The target is a DNA-binding transcriptional regulator of the IscR family from Demequina lutea.

Target sequence: MDALTAPTHRDALRVAALAGDDGVTAGSLSSELKATRAHMLNVLNELETQGFVKGTPAKGRRRPGVGTVYRIQLAKVYAALDELRAWLTGEGEPVSPARETRQTQKGDLS

The starting design is a 75-residue helical minibinder: VSALEDLTPEEEDFAAEVYFEYGPEYIDELSDEELDAAVAFAARREREQGPPPDPENAEIYRKLIRLRAERLARR

The site on the target combines a helical face bearing R37, A38, L41, N42, N45 and T49, a basic stretch from K59 to P64, and nearby T68 and Y70. All structures here are computed models, and all binding outcomes are predictions rather than measurements. Each design is compared with the best one so far, called the parent sequence.

## Design 1

True or false: F20Y+Y22F+Y26Q+Q49F is predicted to outperform the starting design in binding the target.

Result: False, it is predicted to fall far short. Binder F20, on helix 1, originally rests against target L41, N42 and N45, while binder Y22 and Y26 meet target P64. The variant has no reliable pose. Its altered aromatic groups may fit poorly, but no single mutation can be blamed.

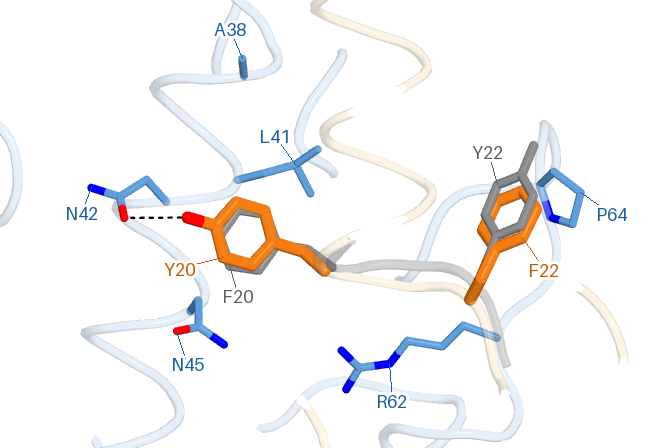
F20Y and Y22F near target L41, N42 and P64, with old side chains gray, new ones orange and target residues blue. Dashes in these pictures mark polar contacts in a single prediction; the text follows the consensus of the predictions, so the two can differ.

## Design 2

Does D13Q+E17Q+E21I+E56D raise, lower or preserve predicted binding?

Result: It lowers it sharply. On helix 1 of the parent sequence, D13 hydrogen-bonds to the target backbone, E17 forms a salt bridge with target R37, and E21 hydrogen-bonds to target Y70. Removing these carboxylates beside a basic site plausibly explains why no convincing complex emerges.

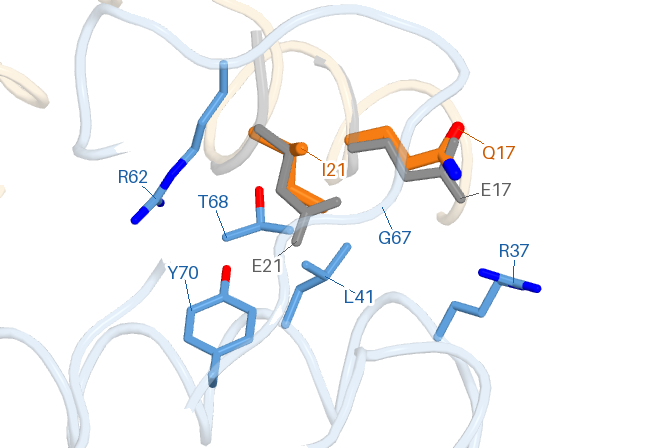
E21I and E17Q, overlaid on the parent pose near target R37, L41 and Y70.

## Design 3

Could you check whether E17D+E21D+G23A+N57H gives the target a stronger predicted partner than the parent sequence?

Result: No, a far weaker one, with no dependable pose. Aspartate keeps glutamate's charge but is shorter, so it may not reach target R37 or Y70. Alanine could also strain the binder loop where G23 makes a backbone hydrogen bond with target R62.

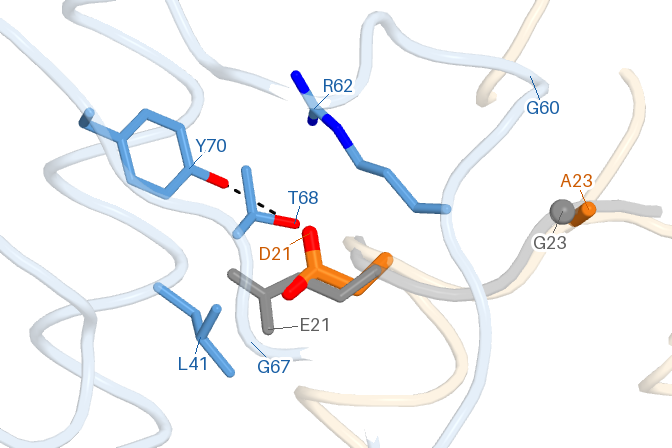
E21D and G23A near target G60, R62 and Y70.

## Design 4

True or false: E21S+A37R+L72A is expected to bind better than the parent sequence.

Result: False, it is expected to underperform. Binder E21 lies against target L41 and T68 and bonds to Y70, whereas the small serine only grazes target L41, R62 and R63. That lost reach is a likely cause, although the other mutations, which lack lasting target contacts, could affect the fold.

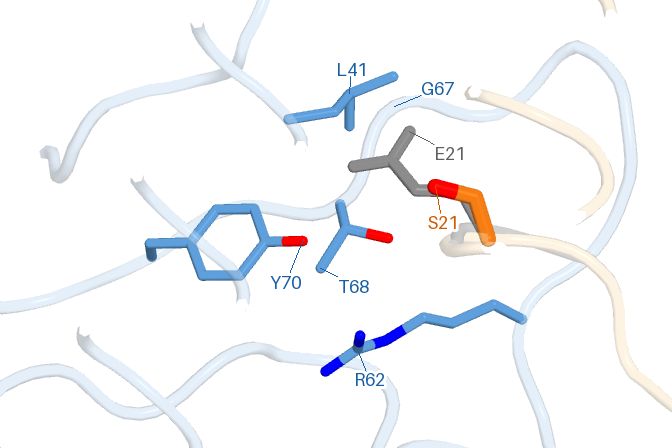
E21S near target L41, T68 and Y70.

## Design 5

Is F20Q+P24G+R45M predicted to raise, lower or preserve binding?

Result: It lowers it greatly, leaving the binder's placement uncertain. The mutations remove the ring that covers target L41, the helix 2 proline against target G60, and the helix 3 arginine that hydrogen-bonds to target N42. Lost hydrophobic contact and a looser backbone may both contribute.

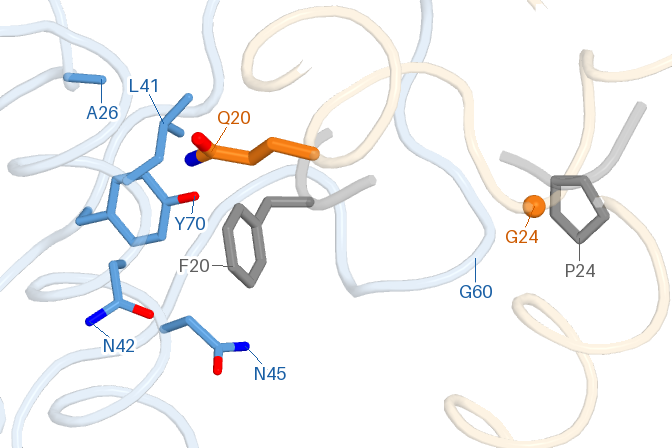
F20Q and P24G, overlaid on the parent pose near target L41, N42 and G60.

## Design 6

Would Y19F+F20Q+D54P+N57V give the target a stronger partner in the models?

Result: No, a much weaker one that finds no clear pose. Binder F20 again becomes a polar glutamine, and loop residue D54 can no longer form its salt bridge with target K59. Binder Y19 and N57 have little target contact to lose. The recurrence of F20Q suggests, without proving, that the ring matters.

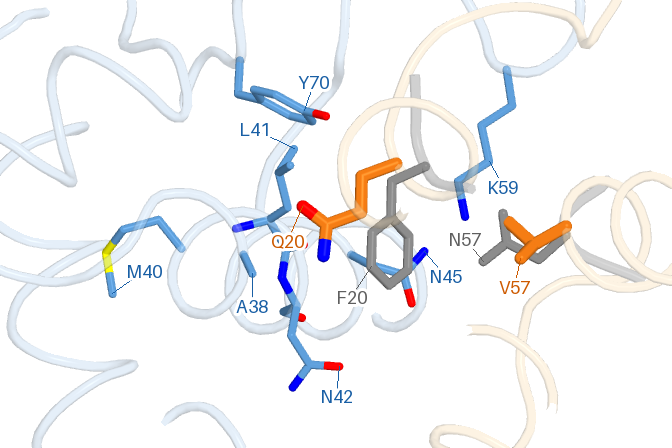
F20Q and N57V, overlaid on the parent pose near target L41, N45 and K59.

## Design 7

True or false: E12G+D13G+Q49K would beat the parent sequence in computed binding.

Result: False, it falls far behind, without a trustworthy pose. Binder E12 and Q49 only brush the target, but D13 hydrogen-bonds to the backbone of target R37 and A38. Glycine removes that side chain, and adjacent glycines may also destabilize helix 1.

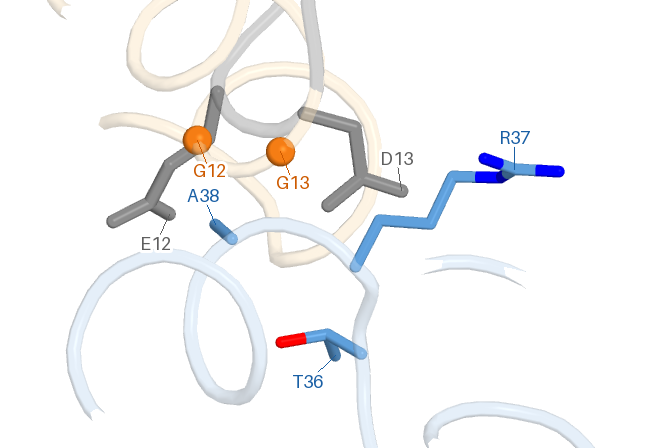
D13G and E12G, overlaid on the parent pose near target R37 and A38.

## Design 8

Does D54S+I65M+A69E raise, lower or preserve modeled binding?

Result: It raises it, and this design becomes the parent sequence. Binder D54 gives up its salt bridge with target K59, and the serine only skims target T49. M65 and E69, on helix 4, hold no lasting target contact.

Elsewhere, binder E21 gains contact with target Y70 and a backbone hydrogen bond to target R62, which binder Y22 now also touches. Binder D13 loses its hydrogen bonds, and F20 its backbone bond to target R62. The interface may settle more favorably, but the contacts do not reveal which mutation helps.

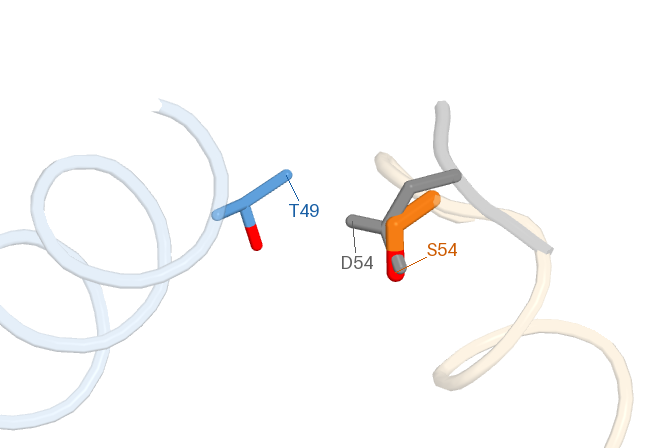
D54S near target T49, with the old binder overlaid on the new pose.

## Design 9

Can you tell whether E5D+E21Q+P53S makes a stronger predicted partner than the new parent sequence?

Result: No, it makes a far weaker one. Binder Q21 hydrogen-bonds to target T68 and Y70, but lacks glutamate's close fit against them and its backbone bond to target R62. Binder Y22 also loses contact with target R62 and R63. The loop mutations at 5 and 53 change little directly, so the missing charge at 21 is a reasonable suspect.

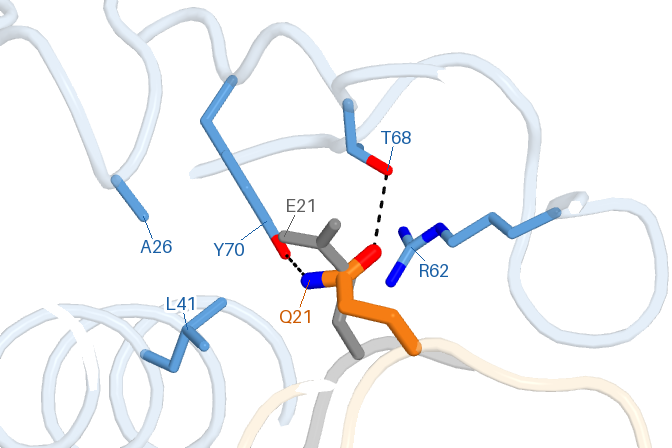
E21Q near target R62, T68 and Y70.

## Design 10

True or false: E12Q+D13T+E17W+E21M is predicted to outperform the parent sequence.

Result: False, it does far worse, and no reliable complex forms in the model. Helix 1 loses much of its negative charge. Tryptophan cannot replace the salt bridge from binder E17 to target R37, and methionine is a poor substitute for E21 as a hydrogen-bond partner of target Y70.

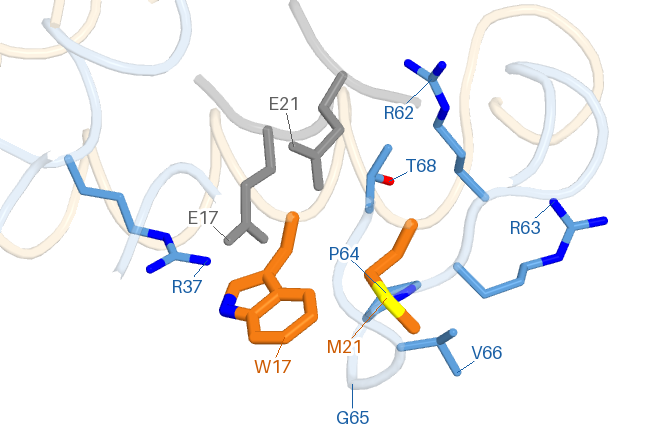
E21M and E17W, overlaid on the parent pose near target R37, R62 and T68.

## Design 11

Should we expect F20H+E56Y+M65L to raise, lower or preserve binding?

Result: It lowers predicted binding substantially. Binder H20 still meets target L41, N42 and N45, but its more polar ring may suit the leucine less well. On helix 4, Y56 lies against target K59 and G60 without glutamate's salt bridge to K59. Binder E17 also slips away from target L41, and E21 loses its backbone bond to target R62.

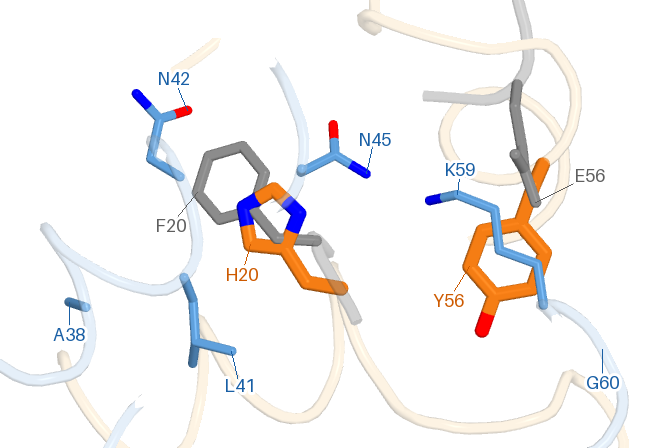
F20H and E56Y near target L41, N45 and K59.

## Design 12

Does E12Y+D13Y+R45K offer the target a stronger partner, as modeled?

Result: No, a far weaker one with an unresolved pose. Binder D13 sits against target R37, whereas E12 and R45 make only glancing contacts. Bulky, neutral tyrosines on helix 1 may crowd the target helix and weaken the attraction to its arginine.

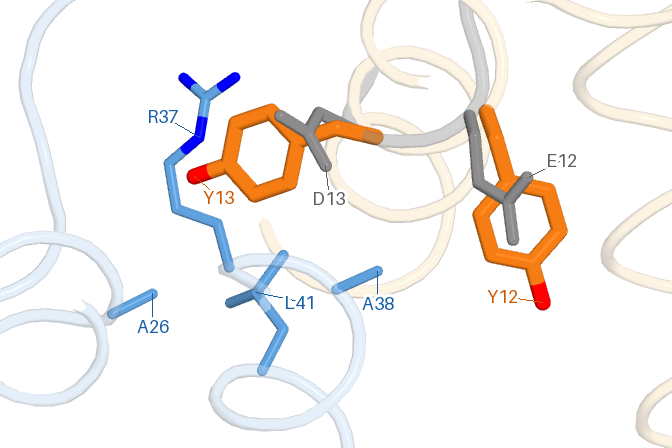
D13Y and E12Y near target R37 and A38.

## Design 13

True or false: F20Y+E21Q+E29K would surpass the parent sequence in predicted binding.

Result: False, it trails by a wide margin. Binder Y20 keeps the ring's neighbors but loses the backbone bond to target K59, and Q21 no longer engages target Y70. On helix 2, E29K reverses a charge and breaks a salt bridge with target R63. A less acidic binder probably suits this basic stretch poorly.

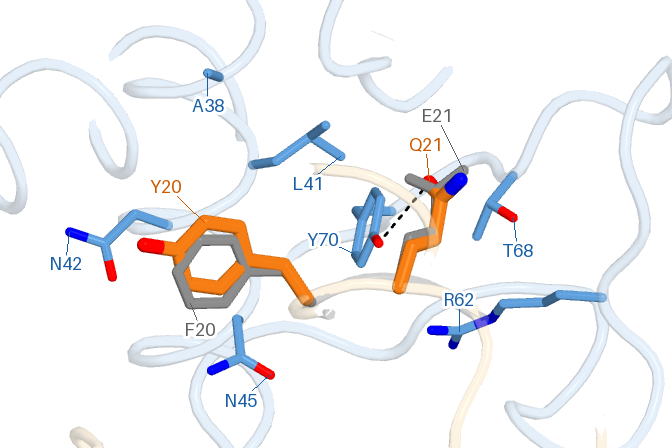
E21Q and F20Y near target L41, R62 and Y70.

## Design 14

Does F20M+E25D+P53K raise, lower or preserve computed binding?

Result: It lowers it steeply, and the binder has no settled placement. Binder E25 and P53 barely reach the target, though the proline may shape its loop. Methionine is hydrophobic but flexible, and may not reproduce the flat surface that F20 presents to target L41, N42 and N45.

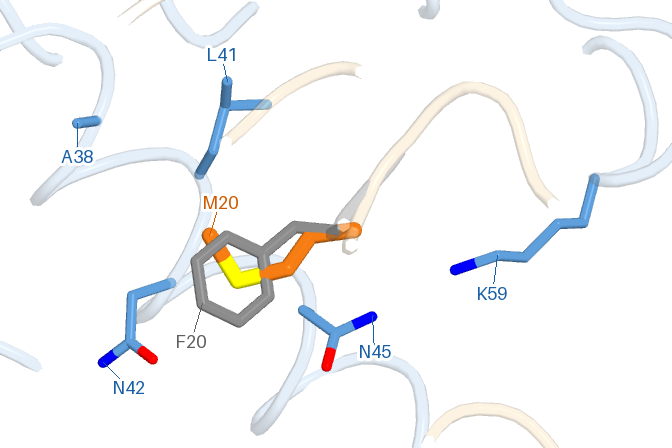
F20M near target L41, N42 and N45.

## Design 15

Could you check whether R45H+E46Y+L72R gives the target a stronger predicted partner?

Result: Yes, a stronger partner, and all three mutations are carried forward. On helix 3, H45 only brushes target N42, as the arginine did, while binder Y46 and R72 make no persistent target contact. Binder F41 newly rests against target A38. A small adjustment of helix 3 may allow this hydrophobic contact, but its cause is not isolated.

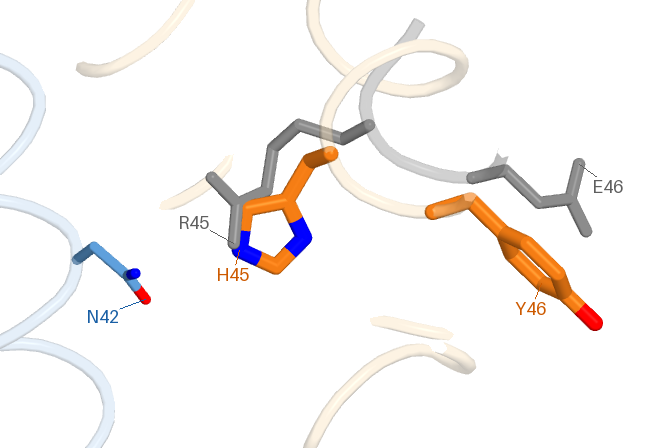
R45H and E46Y near target N42.

## Design 16

True or false: Y19A+Q49H+I60V+R62E is expected to outperform the latest parent sequence.

Result: True, it is predicted to bind better and becomes the parent sequence. None of these binder positions, spread over helices 1, 3 and 4, steadily touches the target before or after. Yet hydrogen bonds appear from binder D13 to the target A38 backbone, E21 to target T68, and H45 to target N42. The benefit seems indirect, perhaps through helix packing or a more negative overall charge.

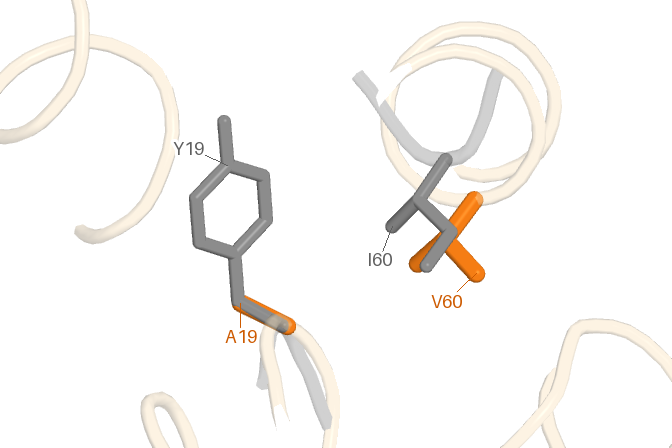
Y19A and I60V, with no target residue close enough to be drawn.

## Design 17

Will E12P+E29D+E56R raise, lower or preserve predicted binding?

Result: It lowers it severely, leaving no credible pose. Proline may distort helix 1 near target A38, and shortening binder E29 may strain its salt bridge with target R63. Binder E56 only grazes target K59 at this stage, but an arginine there could repel it.

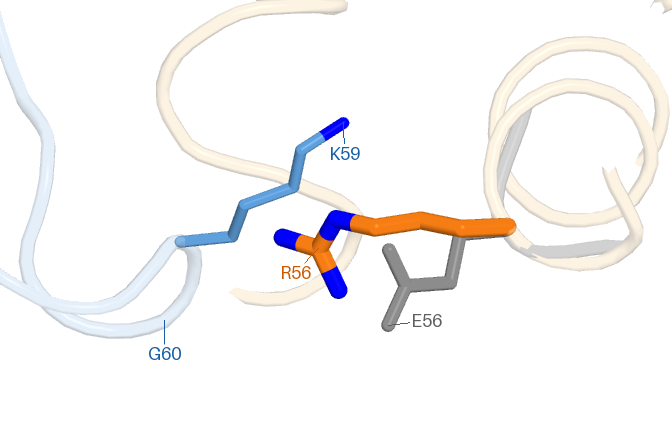
E56R, overlaid on the parent pose near target K59 and G60.

## Design 18

Is A16N+Y22S+E56D modeled as a stronger partner than the parent sequence?

Result: No, a much weaker one that cannot be placed reliably. Binder A16 fits against target A38 and L41, where a larger, polar asparagine may be hard to accommodate. Serine removes the ring that binder Y22 lays along target R62, R63 and P64. E56D shortens a side chain with only marginal contact.

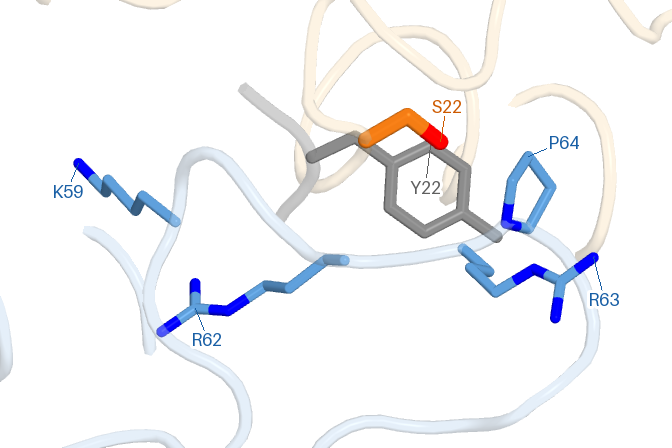
Y22S near target R62, R63 and P64.

## What the predictions favor

Design 16 is the best overall, with far better predicted binding than the start. It combines D54S+I65M+A69E, R45H+E46Y+L72R and Y19A+Q49H+I60V+R62E.

Final sequence: VSALEDLTPEEEDFAAEVAFEYGPEYIDELSDEELDAAVAFAARHYREHGPPPSPENAEVYEKLMRLREERRARR

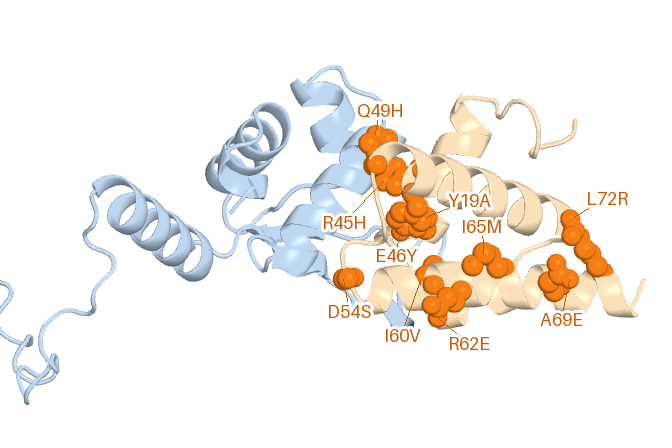
The final complex, with the target pale blue, the binder pale orange and side chains that differ from the start as orange spheres.

The predictions favor a binder helix with a small A16 and a nonpolar aromatic F20 against target L41, flanked by acids: D13 at target R37 and A38, E17 paired with target R37, and a full-length E21 reaching target T68 and Y70.

Beyond that helix, the binder's Y22 and Y26 rings cover target R63 and P64, G23 bonds to the backbone of target K59, and acidic E29 pairs with target R63. Binder F14 and F41 add hydrophobic contact with target P64 and A38, while polar H45, S54 and N57 meet target N42, T49 and N45, respectively.

The models argue against replacing F20 or Y22, shortening or neutralizing the helix 1 acids, and putting glycine or proline in that helix, although each warning rests on combined mutations. They favor keeping this central set intact and varying positions at the rim or away from the target.